# Fitting a nanobody to an archaeal L7Ae family protein

A surface that mixes long charged side chains with small nonpolar patches poses a chemical problem: a binder has to cover the carbon without leaving buried polar groups unpaired. Here that surface was a helix and neighbouring strand of an archaeal ribosomal L7Ae/L30e/S12e/Gadd45 family protein. All structures and binding outcomes below are computed predictions, with no affinity measurements behind them.

Target sequence: MAKAQDKTVKDIKALLEKKKILIGTKTTLKALRAGKLAKAFLAINCSEATKEDLRHYTTGSSVEVVQTHLNSEELGVVCKKSFTVSLLGVLK

Starting nanobody (VHH): QVQLVESGGGLVQSGDSLRLSCTASGRISSFDTLGWYRQAPGKRRELVADISSGGSTNYADSVKGRFTISRDNTKDTVYLQMNSLKPEDTAVYYCNANRKEPFSFYWGKGTQVTVSS

The two are predicted to dock like this:
């Protein structure tokens, strides 16, 4: 029920159409360190190391971090990628 | 989304005391850990002190005996009492709140503490 009406998935798809999304952990963290992110979405099975990096690099900022209920395979499918996706970034 | 707002920073002299406050826009009782971190220019951010929902505290070795973390759930506020301040304590101090389930965390924007000789 929640997955078919998931506002998070709807939001991600809309942002993909606007080309405002960075896909992947390395690219997202790089943009975060550069101060270019407004928001991040993470897979439910995102690693603890990535979660720690998110905590570290958001110090003093209002960047919104949203844990989705999608695993990394499902998030990859939403992004139309053949690989798993643990982290997405939303550009300012 | 929870906002954290720090206050109480400032310029003081060595040996002085300051009390930092961090007020949350939501219920702090919902977090597993509340804490204070600091970052001096050119250095990595370090944990200063944290306090669990059960009241257990943890302190960096450099501040033990001088700093005290506490919380007031009725005011949704966490405090850092800083006594016997040293120039080495000069940093931006950030409030942090963590919840494991669902995973979430929040930072304040920081408050500057400057300790002159």

Numbering runs sequentially along each chain, without an antibody scheme. Every replacement was in the binder's CDR3 loop, and the starting design was the first running best.

## CDR3 against the target helix

Round 1 combined E101→P/F105→T. E101 had no steady contact, while F105 lay against target L54, R55 and V65. The modelled interaction got weaker, and no reliable pose emerged. Threonine may have been too small and polar for that patch, though proline could also have distorted the loop.

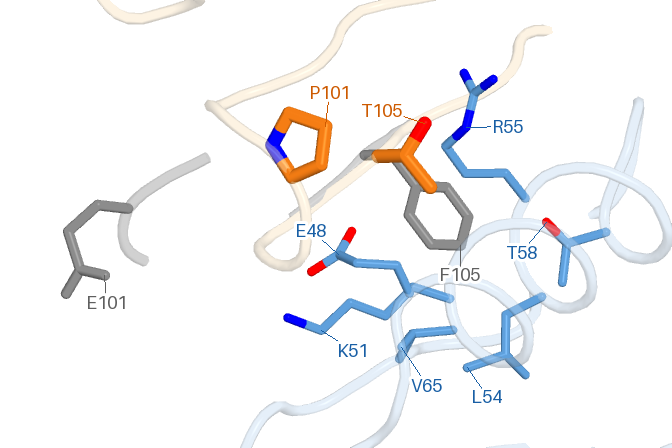
E101→P/F105→T overlaid on the earlier pose near target K51, L54, R55 and V65, with old side chains gray, new ones orange and target residues blue. Each close-up shows one of several predicted models, with close polar atoms joined by dashes; the text goes by what most predictions agree on, which may be fewer bonds.

Round 2 tried N96→L/F103→H. N96 had hydrogen-bonded to target R55; F103 touched target L42 and K51, and its backbone bonded to target Q67. The pair weakened the modelled interaction and left the placement uncertain. Leucine cannot make that side-chain hydrogen bond, and histidine is more polar than phenylalanine, so either could have contributed.

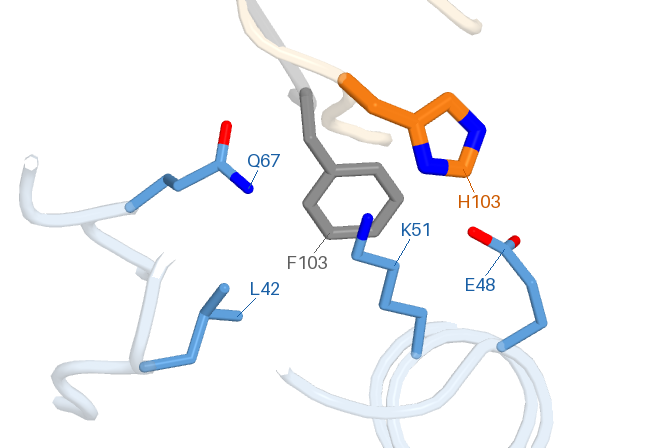
F103→H overlaid on the earlier pose, with target L42, E48, K51 and Q67.

In round 3, P102→G replaced a proline that only grazed target Q67. The modelled interaction weakened, with no trustworthy pose. So little contact was at stake that added loop flexibility seems the likelier cause.

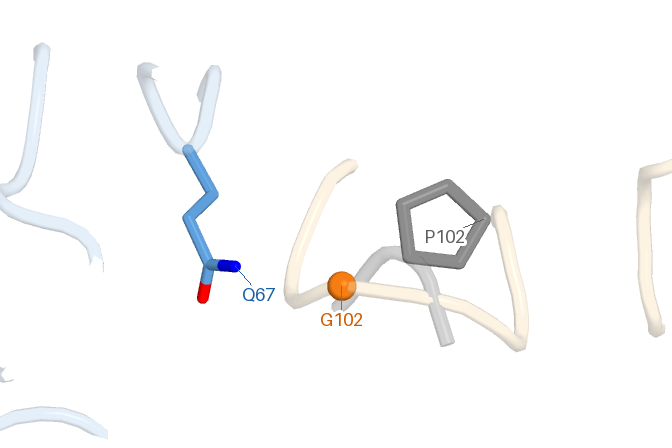
P102→G beside target Q67.

Round 4 made N98→Y, where asparagine had rested against target R55 and hydrogen-bonded to it. A weaker modelled interaction followed, and the binder could not be placed with confidence. The ring may not have fitted this arrangement of the loop.

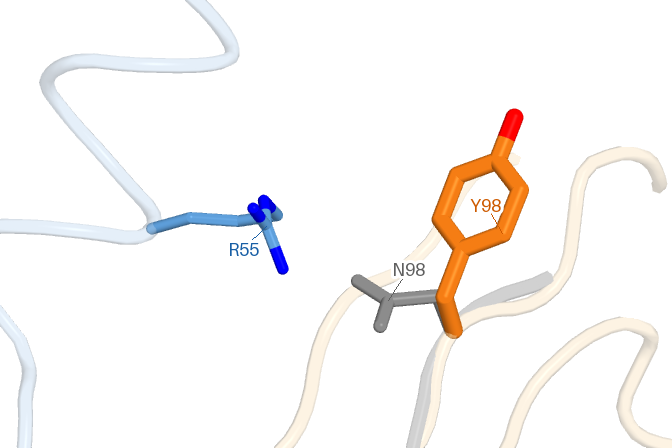
N98→Y overlaid on the earlier pose, with target R55.

Round 5 paired N98→D/F103→L, changing that same partner of target R55 and the ring against target L42 and K51. The modelled interaction stayed about the same, so the starting design remained the running best. In a shifted pose, D98 hardly reached R55, while L103 touched target K51, R55 and V65 and paired its backbone with target Q67. Binder Q1 and E101 gained polar contacts, but binder R45 lost target H56, so gains and losses may have cancelled.

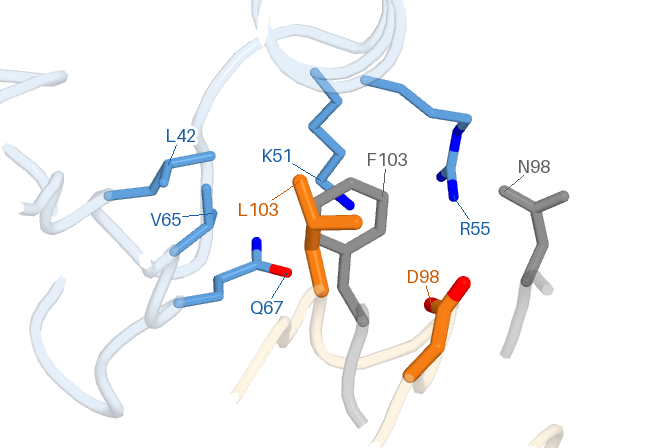
N98→D/F103→L among target L42, K51, R55, V65 and Q67.

Round 6 used F103→Y, adding a hydroxyl to the ring beside target L42 and K51. The modelled interaction got stronger, and this became the running best. Y103 lay against target K51 and Q67, pairing backbone to backbone with the latter. Binder S104 gained contact with target V66, and binder W107 a hydrogen bond to target T58, though some packing against target R55 went. A better seat along the strand may explain the gain.

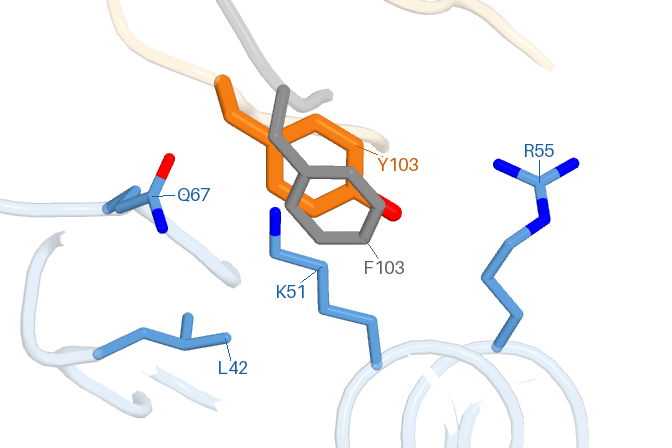
F103→Y with target L42, K51, R55 and Q67.

## The loop around target R55 and Q67

Round 7 applied N98→Y to the Y103 design, where N98 still hydrogen-bonded to target R55. The modelled interaction became much weaker, without a dependable pose. As before, the loop may have been unable to accommodate the ring in place of that bond.

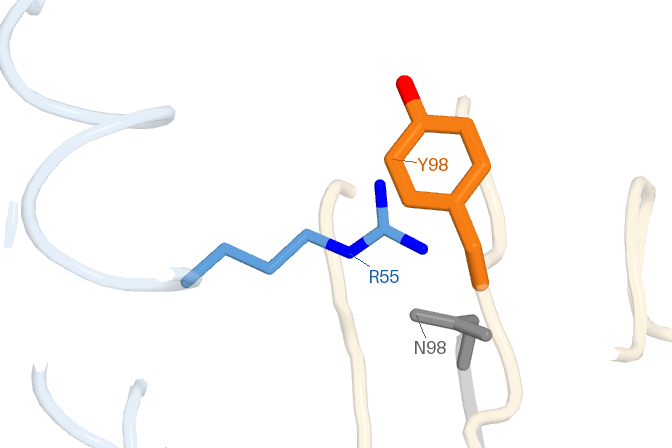
N98→Y next to target R55.

Round 8 joined N98→Y/Y103→M, replacing the partner of target R55 and the tyrosine against target K51 and Q67. This weakened the modelled interaction, again leaving no convincing pose. The drop was smaller than with Y98 alone, hinting that flexible methionine softened it.

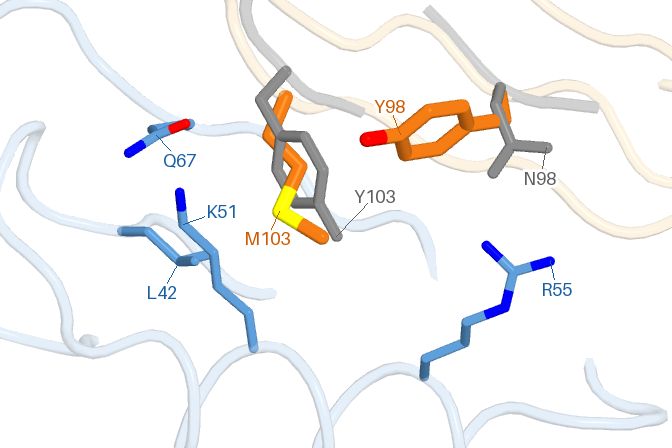
N98→Y/Y103→M with target L42, K51, R55 and Q67.

In round 9, P102→R/Y103→F changed a proline that brushed target V66 and Q67 and the tyrosine beside target K51. The modelled interaction was far weaker and the pose unresolved. Reverting to F103 undid an earlier gain, but that residue had supported a pose in the starting design, so R102 probably did additional harm.

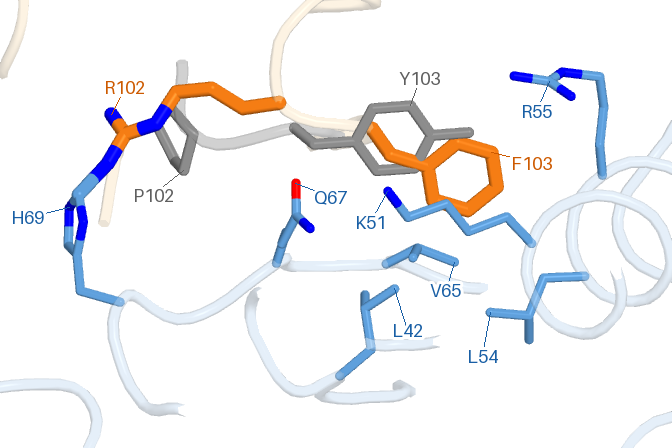
P102→R/Y103→F near target L42, K51, R55, V65 and Q67.

## The edge of the target strand

Round 10 tested S104→L, where serine sat against target V66. The modelled interaction got weaker, and no pose was well supported. Leucine beside valine sounds attractive, but there may have been little room.

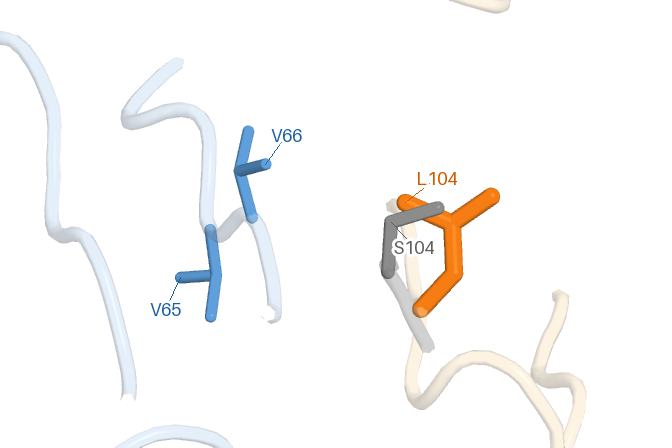
S104→L beside target V65 and V66.

Round 11 combined N98→D/S104→I, at the contacts with target R55 and V66 respectively. The result was a weaker modelled interaction. Yet D98 formed a salt bridge with R55, I104 still touched V66, and the binder's Y103 backbone gained a hydrogen bond to target Q67. These contacts do not explain the decline.

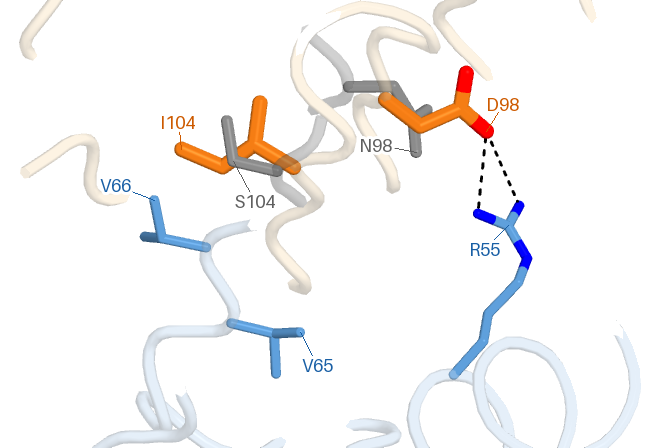
N98→D/S104→I with target R55, V65 and V66.

Round 12 made S104→F/Y106→H. S104 had touched target V66, and Y106 had leaned on target E64 and hydrogen-bonded to it. The modelled interaction weakened sharply, with no credible placement. Bulk at 104 and a shorter reach at 106 were both possible causes.

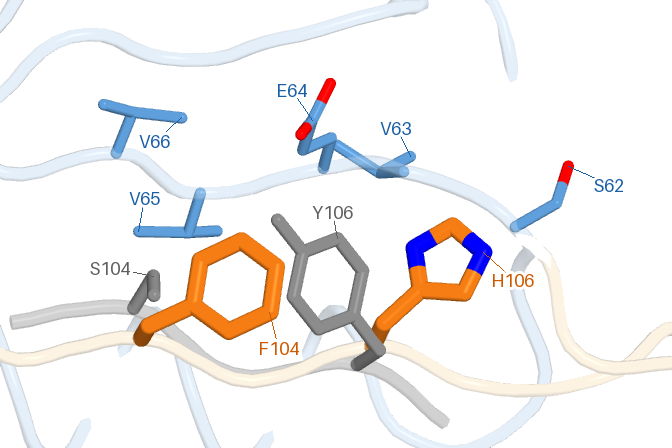
S104→F/Y106→H along target S62 to V66.

In round 13, S104→P again replaced the serine against target V66. A much weaker modelled interaction resulted, and the pose was uncertain. Proline restricts the backbone and lacks an amide hydrogen, which probably suited this stretch along the target strand poorly.

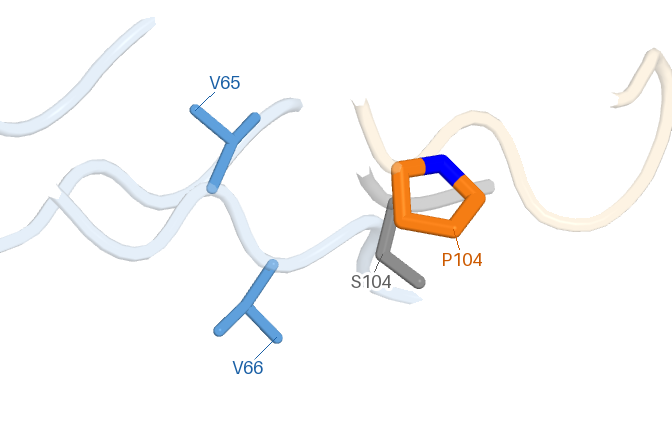
S104→P beside target V65 and V66.

## Between the target helix and strand

Round 14 tried Y103→R/F105→V. Y103 had touched target K51 and Q67; F105 covered target L54, R55 and V65 and paired its backbone with V65. The modelled interaction got far weaker, with no reliable pose. Arginine may have been repelled by target K51 and R55, and valine may have covered too little.

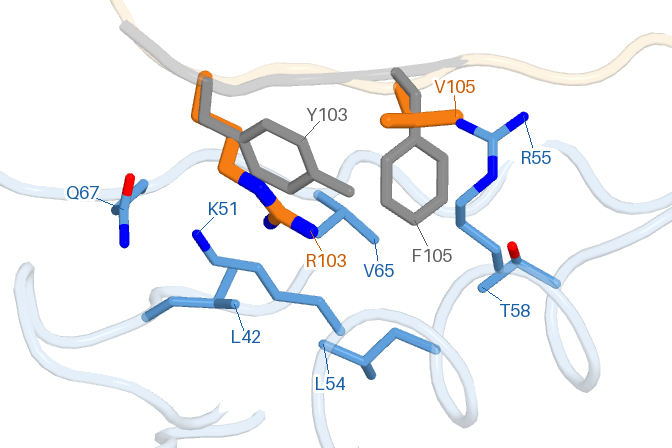
Y103→R/F105→V overlaid on the earlier pose, with target K51, L54, R55, V65 and Q67.

Round 15 paired N98→Y/F105→I, replacing the hydrogen-bond partner of target R55 and the ring over target L54, R55 and V65. The modelled interaction became much stronger, making this the running best. The pose shifted: Y98 lay against R55, and I105 touched R55 and V65 while keeping the backbone pairing. Binder R45 moved from target T59 to S61 and S62, and binder Q1 bonded to target K39.

Y98 alone had been very unfavourable in round 7, so I105 made the difference in that background. Smaller than phenylalanine and well suited to strands, isoleucine may have let the loop settle with room for tyrosine.

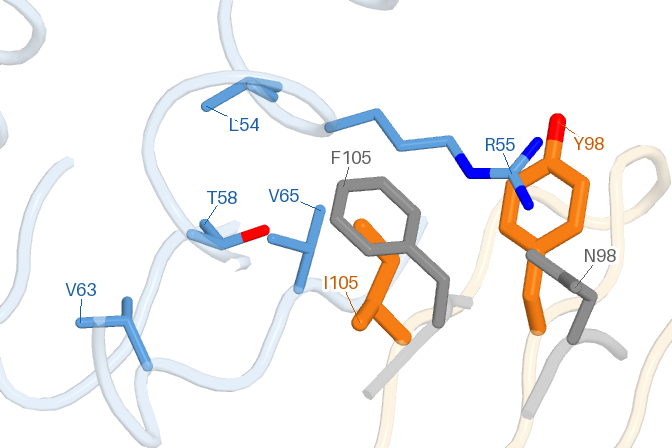
N98→Y/F105→I with target L54, R55, T58, V63 and V65.

Round 16 made Y98→T/Y103→M. Y98 had rested on target R55; Y103 touched target L42, K51, V65 and Q67 and hydrogen-bonded to the K51 backbone. The modelled interaction strengthened, and both replacements entered the running best. T98 had no steady contact, while M103 lay across target K51, L54, R55 and V65 and kept the backbone bonds to Q67. Binder E101 gained a salt bridge with K51, despite approaching the like charge of target E48. Methionine may have fitted the groove better, but neither replacement was tested alone.

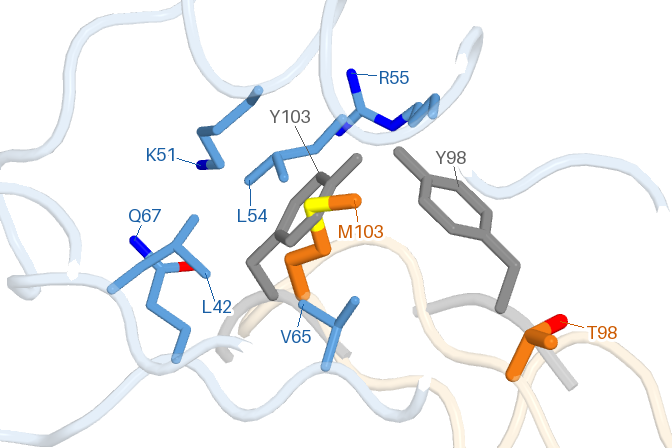
Y98→T/Y103→M with target L42, K51, L54, R55, V65 and Q67.

Round 17 combined M103→N/Y106→M, replacing that methionine in the groove and a tyrosine against target V66. The modelled interaction was much weaker. In a different pose, N103 contacted only target Q67, retaining the backbone pairing, and M106 touched target E64. Losing nonpolar cover of the groove was a plausible cause, though the change at 106 may have shared the blame.

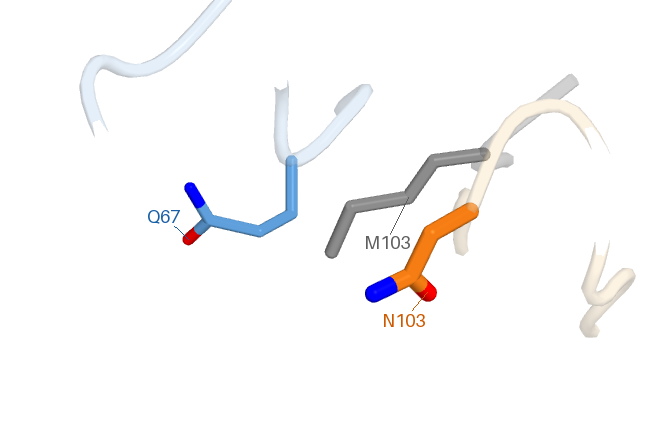
M103→N beside target Q67, with the earlier binder overlaid on the new pose.

In round 18, P102→E replaced a proline now resting against target Q67. This greatly weakened the modelled interaction and left no dependable pose. As with glycine, losing proline's backbone constraint may have mattered.

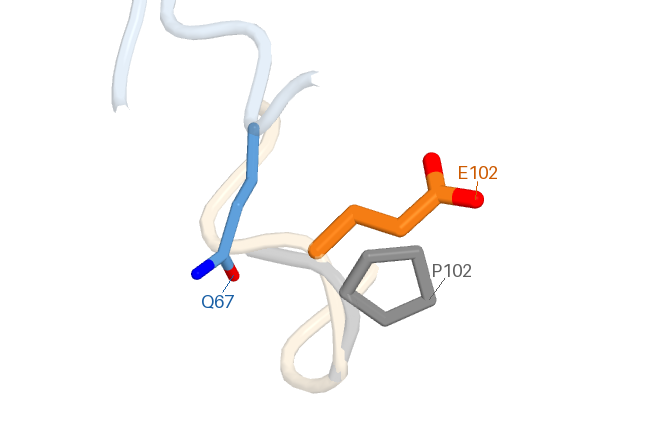
P102→E overlaid on the earlier pose, with target Q67.

Round 19 used P102→F/I105→L, at the proline against target Q67 and the isoleucine that touched and paired with target V65. The modelled interaction again got far weaker, and the placement was uncertain. Proline loss fitted the earlier pattern, so leucine's own effect remained unknown.

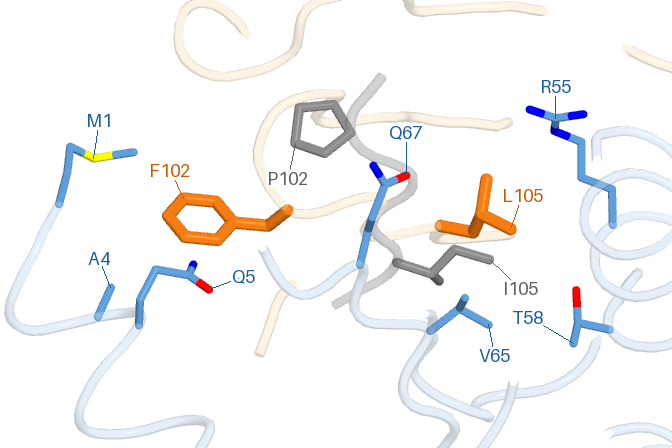
P102→F/I105→L near target R55, T58, V65 and Q67.

## What the target wants from a binder

The overall best came from round 16 and carried N98→T/F103→M/F105→I relative to the start. Its modelled interaction was much stronger, with a confidently predicted interface.

Final sequence: QVQLVESGGGLVQSGDSLRLSCTASGRISSFDTLGWYRQAPGKRRELVADISSGGSTNYADSVKGRFTISRDNTKDTVYLQMNSLKPEDTAVYYCNATRKEPMSIYWGKGTQVTVSS

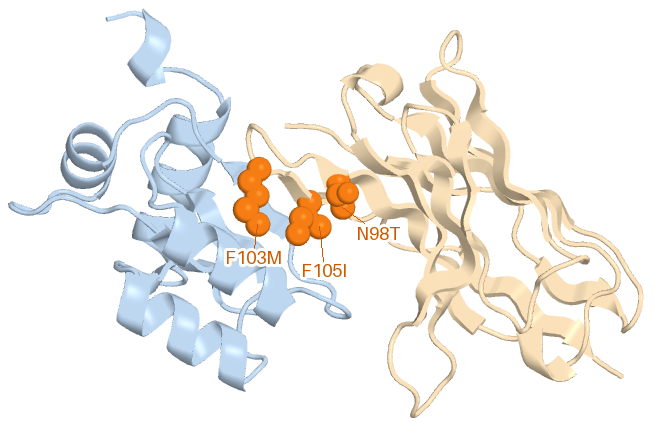
The final complex, with the target pale blue, the binder pale orange and side chains differing from the start as orange spheres.

The predictions favor a CDR3 that pairs with the target strand, binder 103 to target Q67 and binder 105 to target V65. Position 103 suited a sizeable uncharged side chain, finally methionine across target K51, L54, R55 and V65, and position 105 suited isoleucine. Around this core, binder E101 formed salt bridges with target K51 and R55, Y106 touched target V66, W107 met target S62 and E64, and Q1 bonded to target D11 and K39.

They also favor keeping proline at binder 102 and small serine at 104, since every variant that changed either fared worse. Histidine, arginine and asparagine at 103, and threonine or valine at 105, look best avoided, although each was tried only alongside another replacement. Binder 98 needed no steady target contact in the end, and tyrosine there was favored only together with I105, so its side chain is best judged with the rest of the loop.